# Fitting a minibinder to a STAS/SEC14 domain protein

The target was a STAS/SEC14 domain-containing protein from a Candidatus Thermofonsia Clade 1 bacterium, and the sequence used may represent a single domain of it.

Target sequence: MPISLDPHVAQKILFQRYVAPVNPEEDMLAAVQAIRDFAQQVQGNFFVISDARQFPVTFDVLVEALDLVRRQLVGVPVRFVVIGTDEMIRLAAEAIAQRQYGGFEAGKVFATDQEAFAYCLAELQKTA

Starting minibinder, 64 residues: DMTLFVEEIEIAPDITDKEIGKLVEKVVEKYRKKYPAEKYKVNHLILVKGPFLIVYVGVKKKPN

The two are predicted to dock like this:
């Protein structure tokens, strides 16, 4: 199952939605490739919003996701935002900031699309 | 389906990545001995936060 993608190039926001049923390996690879592709279309820092509300993230999936981000996105100026309420998601957001996982800015977690978008727009305006 | 264990180890501020790796391996091997690979998948994730190394260990029974 591919993820649903909604790139907002002018605003430097890539929106991704995981749609059930989720195939974790295939869908996470597609999500990471979309981030790499989006990085070619924008300059400077950008946000990815990942809607994981339909993705039942387990600990082993989380470990795999962090390894994938480390291997594929090191050096990419992406900032991570996730829509979800799961404790695994909160652990992922903290872990991604660790040097061993690439040293990204710590991820932010929101409950809704509207909150996630508003956060990203406010943050990007601070650097304009 | 995964059982999650958390272990916290106090570390020196000048600890090296190699030394952290050895501590993590020691923790993970304890769980691999208790949960043999024939029946279980054992995974882990670490956080280094100030003077602490935190090791999360996930254990899941393999399908038959």
């Amino acid at each position: 199952m591919p993820i649903s993608l909604d790139p907002h190039v002018a605003q430097k926001i890539l929106f991704q939605r995981y749609v059930a049923p989720v195939n974790p390996e295939e869908d996470m690879l597609a999500a990471v490739q979309a981030i790499r592709d989006f990085a070619q279309q924008v300059q400077g820092n950008f946000f990815v919003i990942s809607d994981a509300r339909q993705f039942p993230v387990t600990f082993d999936v989380l470990v795999e996701a962090l390894d994938l981000v480390r291997r594929q996105l090191v050096g990419v100026p992406v900032r991570f935002v996730v829509i979800g309420t799961d404790e695994m998601i909160r652990l992922a957001a903290e872990a991604i900031a660790q040097r061993q996982y690439g040293g990204f800015e710590a991820g932010k977690v929101f409950a809704t699309d509207q909150e996630a978008f508003a956060y990203c727009l406010a943050e990007l305006q601070k650097t304009a | 389906d995964m059982t999650l264990f958390v272990e916290e180890i106090e570390i020196a501020p000048d600890i090296t990545d190699k030394e952290i790796g050895k501590l993590v391996e020691k923790v993970v091997e304890k769980y691999r001995k208790k949960y043999p690979a024939e029946k279980y998948k054992v995974n882990h994730l670490i956080l280094v936060k100030g003077p602490f190394l935190i090791v999360y260990v996930g254990v899941k029974k393999k399908p038959n």

The site on the target combined a helical surface with a loop running from Gln98 to Tyr101. The helices presented nonpolar residues, including Phe59, Val63 and Leu91, flanked by the acidic Asp60 and Glu94. The starting binder laid three strands against this surface, and its second strand made backbone hydrogen bonds with the loop. All structures and binding outcomes described here were computed, not measured.

Each variant was made from the best design so far and compared with it.

## The strands facing the target's helices

Gly58Val added a side chain to the binder's third strand, where glycine had only grazed target Phe59. The predicted consequence for complex formation was a large loss. No reliable binding arrangement emerged, and the variant was dropped. A branched side chain may have crowded a spot where the two proteins needed to approach closely.

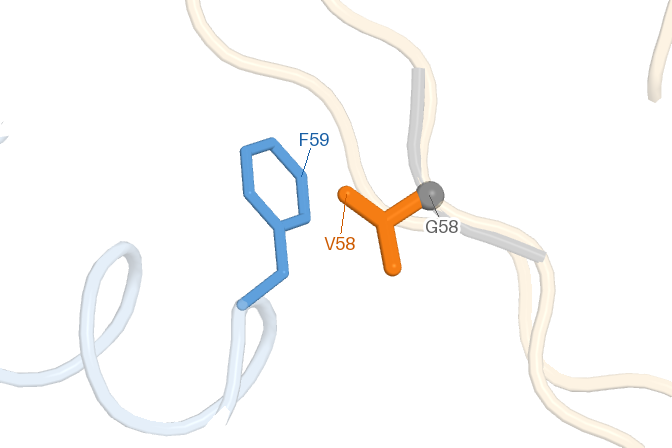
Gly58Val near target Phe59, with the variant laid onto the earlier design's pose and the old side chain in gray, the new in orange and target residues in blue. Dashes in these pictures mark polar contacts in a single prediction; the text follows the consensus of the predictions, so the two can differ.

Asp17Glu + Leu47Phe altered a helix residue that formed a salt bridge with target Arg99 and a second-strand residue that lay against target Leu91, Glu94, Ala95 and Gln98. For this variant, predicted binding deteriorated. Glutamate kept the salt bridge and phenylalanine kept leucine's partners, but binder Lys49 stopped packing against target Glu94. The ring may have disturbed its neighbor, although the two mutations could not be judged separately. Neither was retained.

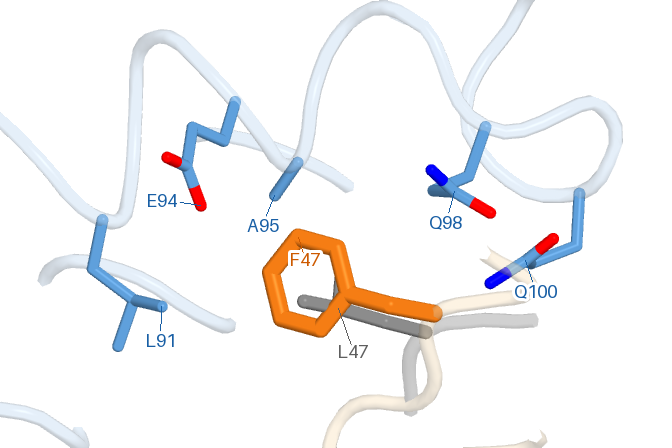
Leu47Phe with target Leu91, Glu94, Ala95, Gln98 and Gln100.

Leu4Trp + Val48Gln replaced a first-strand leucine resting on target Phe59 and a second-strand valine whose backbone bonded to target Gln98. Here the mutations lowered predicted binding sharply, and both were discarded. The complex could not be modelled with confidence, so no new contacts could be read. Excess bulk at position 4 or weaker strand preference at position 48 could have been responsible.

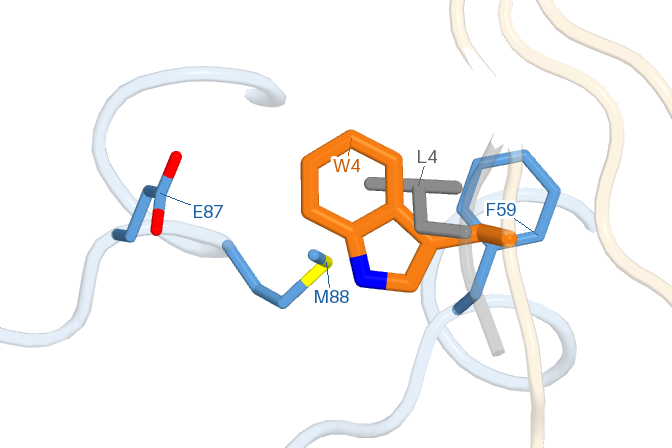
Leu4Trp with target Phe59, Glu87 and Met88.

## The strand edge beside the target's loop

Ile46Trp changed a binder residue that made backbone hydrogen bonds to target Gln100 and Tyr101 and packed against Gln100. With this mutation, binding was predicted to be better, and the variant became the best design so far. Tryptophan kept the same partners, while binder Leu45 lost contact with target Leu66 and Ala95. The contacts alone did not explain the gain, though a broad ring might cover the glutamine side chain more effectively.

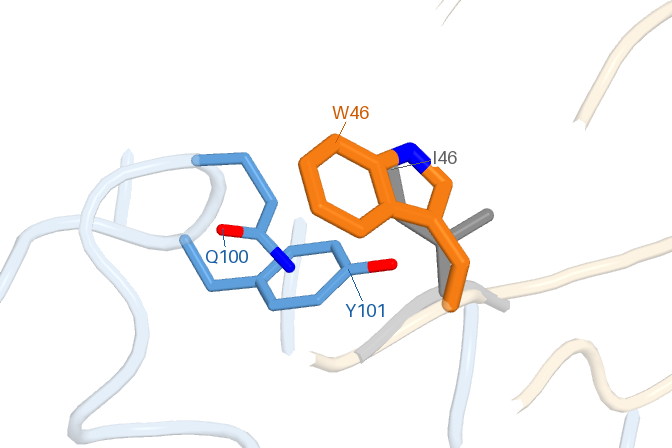
Ile46Trp with target Gln100 and Tyr101.

Trp46Gln + Tyr56Leu removed that tryptophan from the target's loop, along with a third-strand tyrosine lying against target Phe59 and Leu91. Taken together, the mutations appeared to disfavor binding in the prediction. Leu56 kept tyrosine's partners, but Gln46 lacked the backbone bond to target Tyr101. Added packing by binder Lys41 and Leu45 apparently did not compensate. Either ring might have mattered, and both stayed in the design.

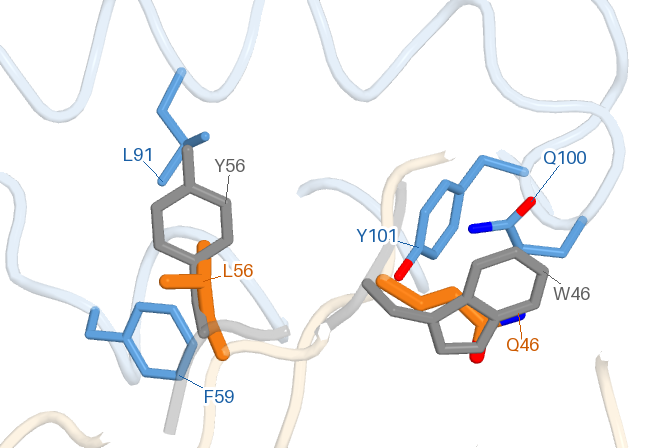
Trp46Gln + Tyr56Leu with target Phe59, Leu91, Gln100 and Tyr101.

Lys41Asn + Leu47Asp replaced a lysine paired with target Asp60 and the leucine touching target Glu94, Ala95 and Gln98. The computed effect on complex formation was a loss, so the variant was set aside. Asn41 made no lasting contact, and the binder shifted. Asp47 paired with target Arg90 and touched Leu91, but lay close to the like charges of Glu87 and Glu94. Binder His44 now bonded to the loop, while Trp46 lost its hold on target Gln100 and Asp17 lost its salt bridge. Charge repulsion and the missing lysine could both have contributed.

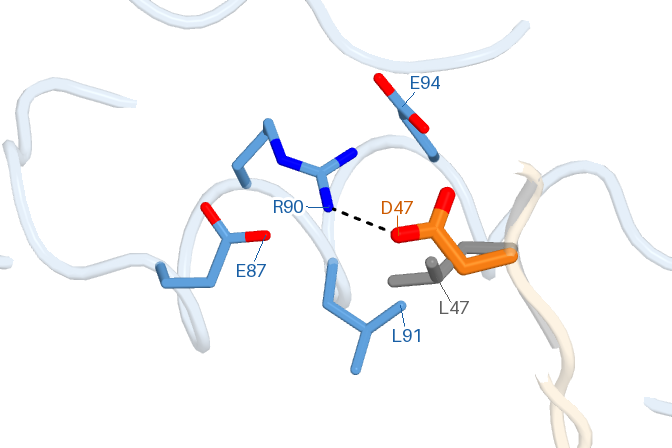
Leu47Asp with target Glu87, Arg90, Leu91 and Glu94, the old binder laid onto the new pose.

Asp17Tyr + Tyr56Val changed the binder's partner for target Arg99 and the ring spanning target Phe59 and Leu91. Binding of this variant was expected to deteriorate, and it was not carried forward. Tyr17 lay against the arginine without a salt bridge, Val56 reached only Phe59, and binder Leu47 lost target Ala95. Thinner coverage of the nonpolar surface was a plausible cause, but the change at position 17 could not be excluded.

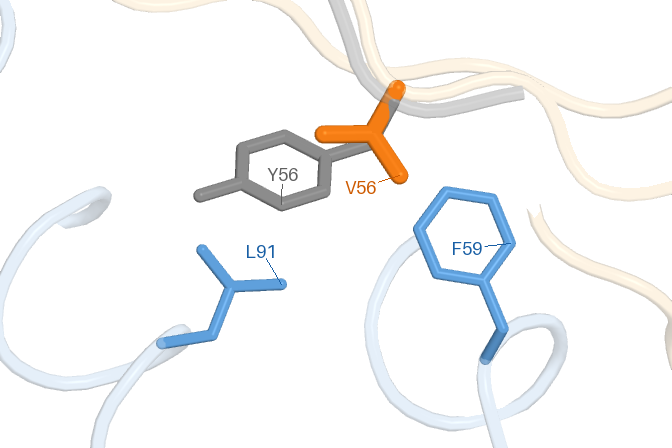
Tyr56Val with target Phe59 and Leu91.

## The region around target Phe59 and Asp60

Met2Glu + Val48Ile altered a first-strand methionine touching target Phe59 and Asp60, and the valine bonded through its backbone to target Gln98. Here the mutations raised predicted binding, and both joined the best design so far. Ile48 preserved the backbone bond. Glu2 kept methionine's packing and added hydrogen bonds to the backbone of Phe59 and Asp60. A carboxylate can cap exposed amide groups at the start of a helix, which may have outweighed repulsion from Asp60, although isoleucine could also have helped.

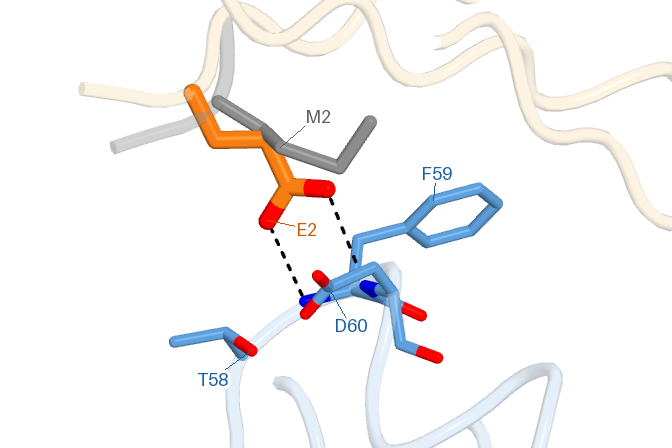
Met2Glu with target Thr58, Phe59 and Asp60.

Glu2Lys + Leu47Thr reversed the charge of that glutamate and shortened the leucine, which then touched target Glu94 and Gln98. With these changes, predicted binding was far poorer, and neither was kept. Lys2 touched only target Thr58, and Thr47 only Ala95. The binder also lost its backbone bonds to target Gln98 and Tyr101, and Lys49 no longer packed on Glu94. Lysine cannot accept hydrogen bonds from backbone amides as glutamate does, so the interface may have loosened at both ends.

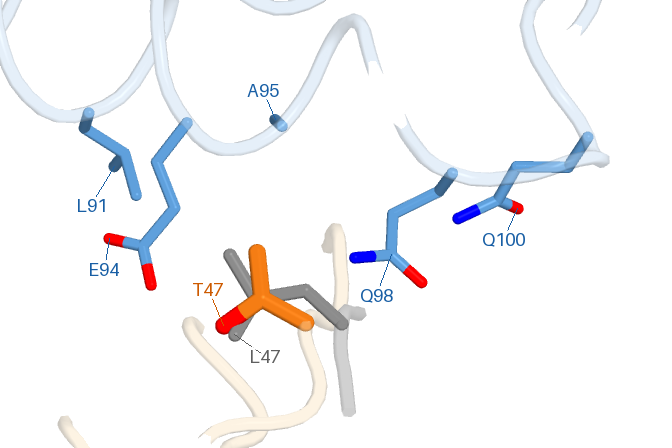
Leu47Thr with target Leu91, Glu94, Ala95, Gln98 and Gln100.

His44Phe + Leu45Trp enlarged adjacent second-strand residues. Histidine had scarcely reached target Phe59 and Val63, whereas leucine sat among target Phe59, Leu62 and Leu91. In combination, the mutations appeared strongly to disfavor binding in the model, and they were dropped. Phe44 remained marginal, while Trp45 touched target Phe59, Val63, Leu66, Leu91 and Ala95. However, binder Leu47 lost Glu94 and Gln98, and Glu2 lost its bond to Asp60. The large indole may have propped the strand away from its other partners.

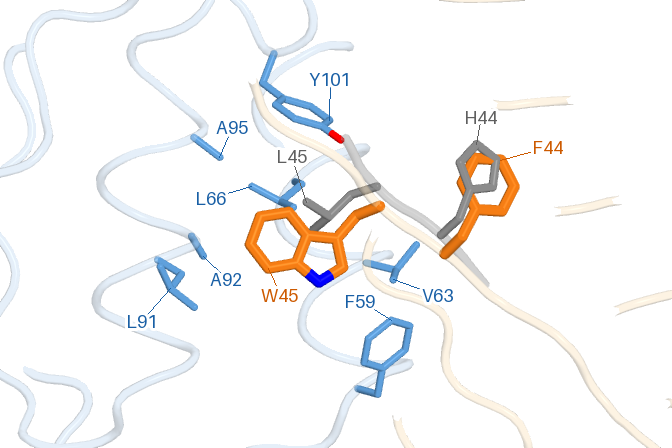
His44Phe + Leu45Trp with target Phe59, Val63, Leu66, Leu91, Ala92, Ala95 and Tyr101.

Asn43Ser + Trp46Tyr changed an asparagine lying against target Phe59 and Val63 and the tryptophan beside target Gln100 and Tyr101. The predicted result for complex formation was a gain, making this the best design so far. Tyr46 preserved the loop contacts, Ser43 additionally touched target Asp60, and binder Lys41 gained a salt bridge to target Glu64. The smaller serine perhaps let the strand settle closer, though its share could not be separated from tyrosine's.

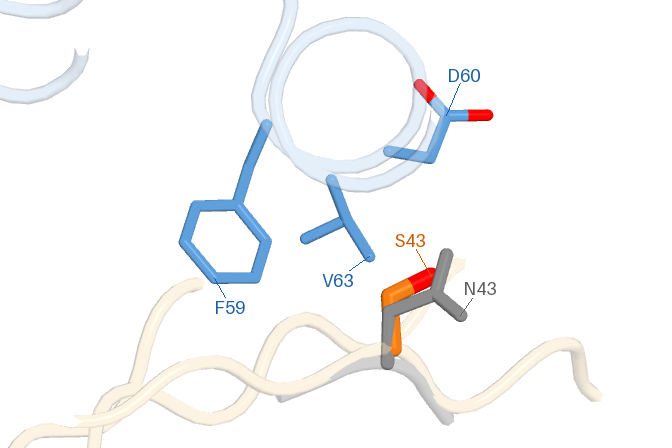
Asn43Ser with target Phe59, Asp60 and Val63.

Glu2Asp shortened the binder side chain that bonded to the backbone of target Phe59 and Asp60. For this variant, predicted binding persisted essentially unchanged. Aspartate still packed on Phe59 and bonded to the backbone of Asp60, and binder Lys41 gained packing against Asp60. Either acid seemed able to serve here, and glutamate was retained.

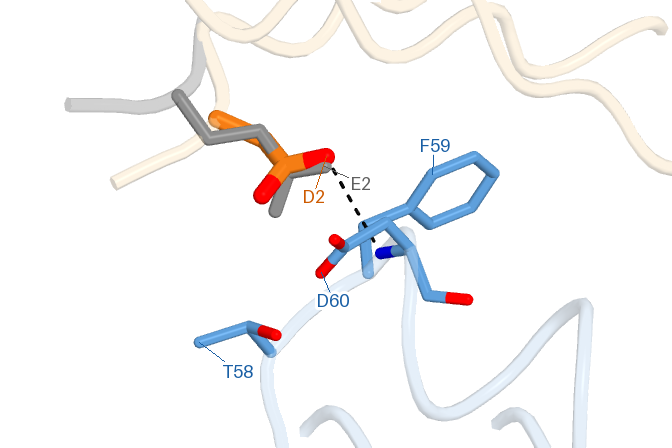
Glu2Asp with target Thr58, Phe59 and Asp60.

## The second strand and its surroundings

Asp17Arg + Ile48Leu reversed the charge facing target Arg99 and changed the residue bonded to target Gln98. Here the mutations kept predicted binding about steady, and the best design so far stood. Arg17 had no persistent target contact, while Leu48 kept the backbone bond. Unless the two effects cancelled, the salt bridge to Arg99 contributed little, as is common for exposed ion pairs.

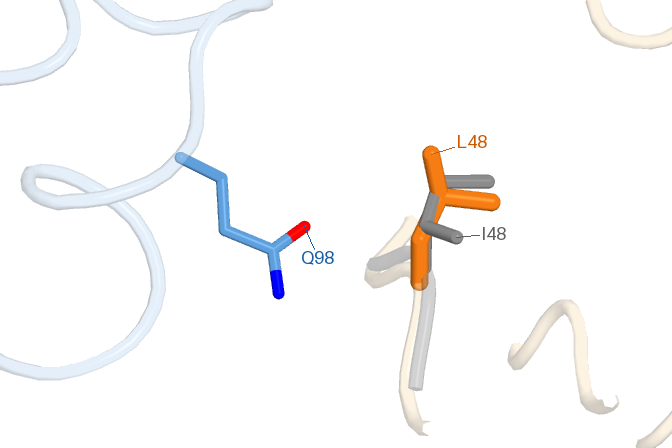
Ile48Leu with target Gln98.

Tyr46Pro replaced the binder residue that bonded to target Gln100 and Tyr101 and packed on Gln100. With proline in place, binding was predicted to be poorer, so tyrosine stayed. The backbone bond to Gln100 survived, but the packing and the bond to Tyr101 disappeared, while binder Leu45 gained target Ala95 and Tyr101. Proline lacks both a backbone amide hydrogen and a projecting aromatic ring, which probably accounted for the loss.

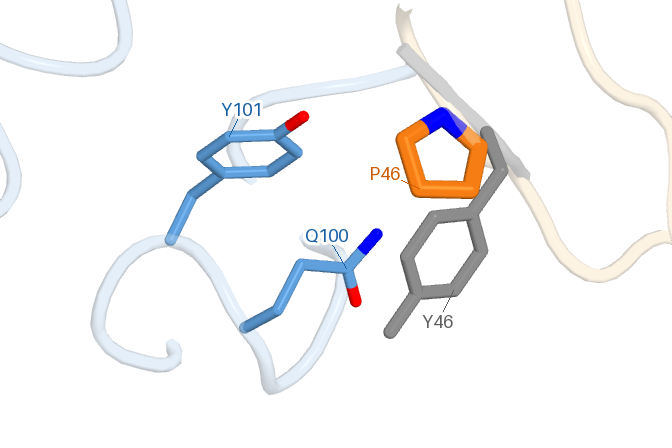
Tyr46Pro with target Gln100 and Tyr101.

Leu47Gln + Ile48Leu altered the leucine against target Glu94, Ala95 and Gln98, together with its neighbor bonded to Gln98. Taken as a pair, they appeared to disfavor computed binding and were not adopted. Leu48 again kept its bond, but Gln47 touched only Gln98. Binder Leu45 traded target Leu91 for Val63, and Lys49 lost its packing on Glu94. Because Leu48 had seemed tolerated earlier, the polar glutamine was the likelier cause.

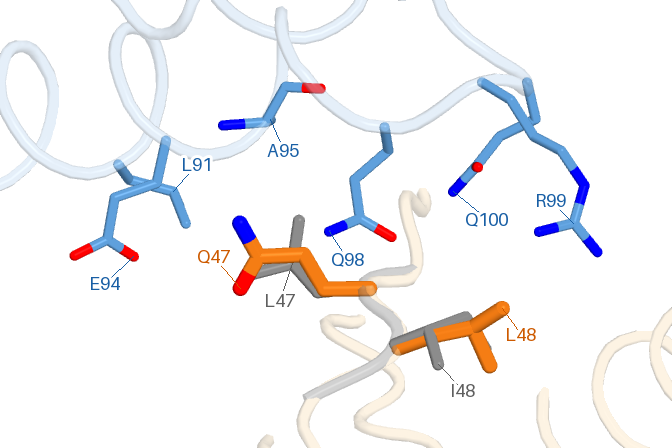
Leu47Gln + Ile48Leu with target Leu91, Glu94, Ala95, Gln98, Arg99 and Gln100.

Ser43Thr added a methyl group to the serine that touched target Phe59, Asp60 and Val63. In the prediction, this made no appreciable difference to complex formation. Threonine kept Asp60 and Val63 but lost Phe59, and binder Glu2 stopped packing on Asp60. The position seemed to accept either small hydroxyl side chain, and serine remained.

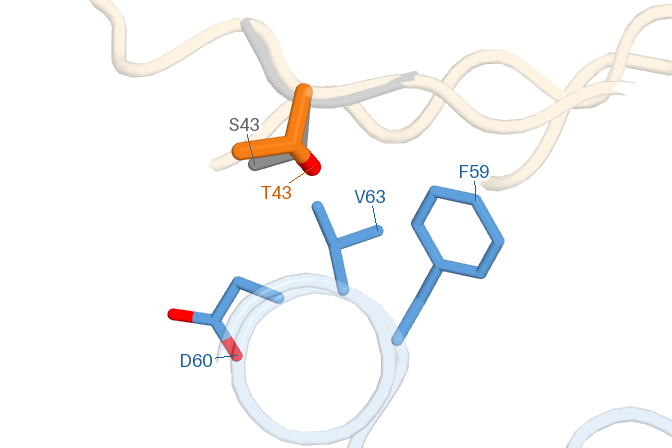
Ser43Thr with target Phe59, Asp60 and Val63.

Tyr46Arg + Leu47Gly replaced both the ring beside target Gln100 and Tyr101 and the leucine over target Glu94, Ala95 and Gln98. For this variant, modelled binding deteriorated greatly, and it was discarded. Arg46 bonded to Gln98 instead of Gln100 and Tyr101, and Gly47 hardly met the target. Binder Ile48 lost its backbone bond, and Lys49 lost Glu94 altogether. Lost packing and glycine's flexibility may have unsettled the strand, with arginine possibly contributing.

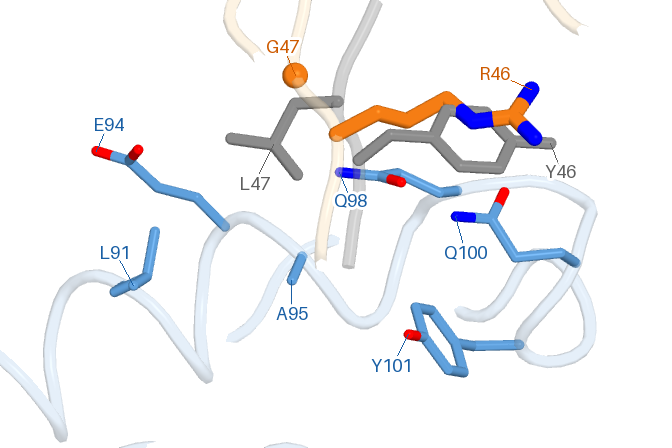
Tyr46Arg + Leu47Gly with target Leu91, Glu94, Ala95, Gln98, Gln100 and Tyr101.

Leu47Phe, now made alone, enlarged the side chain touching target Glu94, Ala95 and Gln98. Here the mutation lowered predicted binding, and leucine was kept. Phenylalanine held those partners and reached target Leu91, but binder Leu45 lost Leu91, Glu2 lost its packing on Asp60, and Lys49 again lost its packing on Glu94. The ring seemed to gain contact at its neighbors' expense, which could also explain the earlier result with Asp17Glu + Leu47Phe.

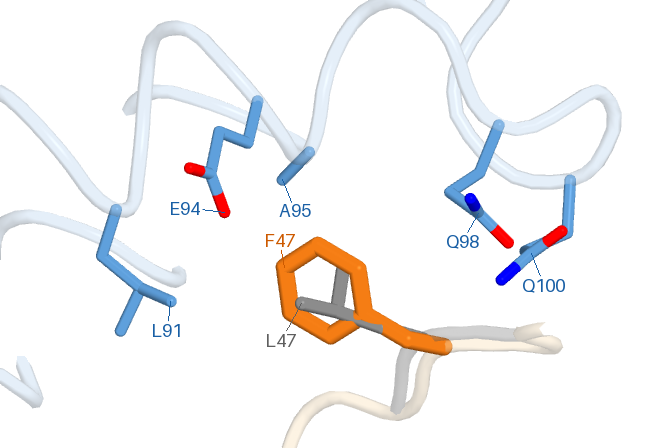
Leu47Phe with target Leu91, Glu94, Ala95, Gln98 and Gln100.

## The complete interface

The best design overall carried Met2Glu + Asn43Ser + Ile46Tyr + Val48Ile. It was predicted to bind far better than the starting design, and its interface was modelled with confidence.

Final sequence: DETLFVEEIEIAPDITDKEIGKLVEKVVEKYRKKYPAEKYKVSHLYLIKGPFLIVYVGVKKKPN

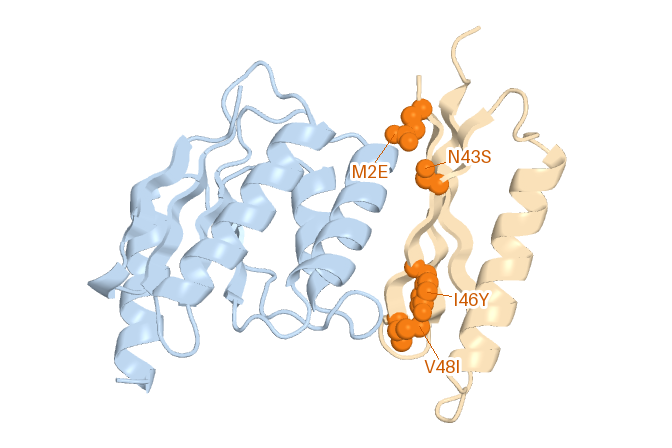
The whole final complex, with the target in pale blue, the binder in pale orange and side chains that differ from the start as orange spheres.

## What this target wants from a binder

The predictions favored a binder whose second strand bonded through its backbone at positions 46 and 48 to target Gln98, Gln100 and Tyr101. Position 46 did best with an aromatic side chain, tryptophan or tyrosine, and position 48 accommodated isoleucine or leucine. Binder Leu45 covered target Phe59, Leu62, Leu66 and Leu91, with Leu4 and Tyr56 adding to that nonpolar contact. Leu47 lay over target Glu94, Ala95 and Gln98, and every variant that replaced it fared worse, although only phenylalanine was tested alone.

At the rim, the predictions favored an acid at position 2, able to bond to the target's backbone at Phe59 or Asp60, and a small hydroxyl residue at position 43. Both entered in paired mutations, so their individual benefits remained uncertain. Binder lysines at 41, 49 and 60 complemented target Asp60, Glu64 and Glu94, whereas the salt bridge from Asp17 to target Arg99 appeared dispensable.

The predictions argued against valine in place of binder Gly58, proline at 46 and phenylalanine at 47. On the less certain evidence of paired mutations, they also disfavored tryptophan at 4 or 45, lysine at 2, smaller residues at 56, and polar residues or glycine at 47. A larger side chain that reached more of the target was no advantage when the neighboring contacts were lost with it.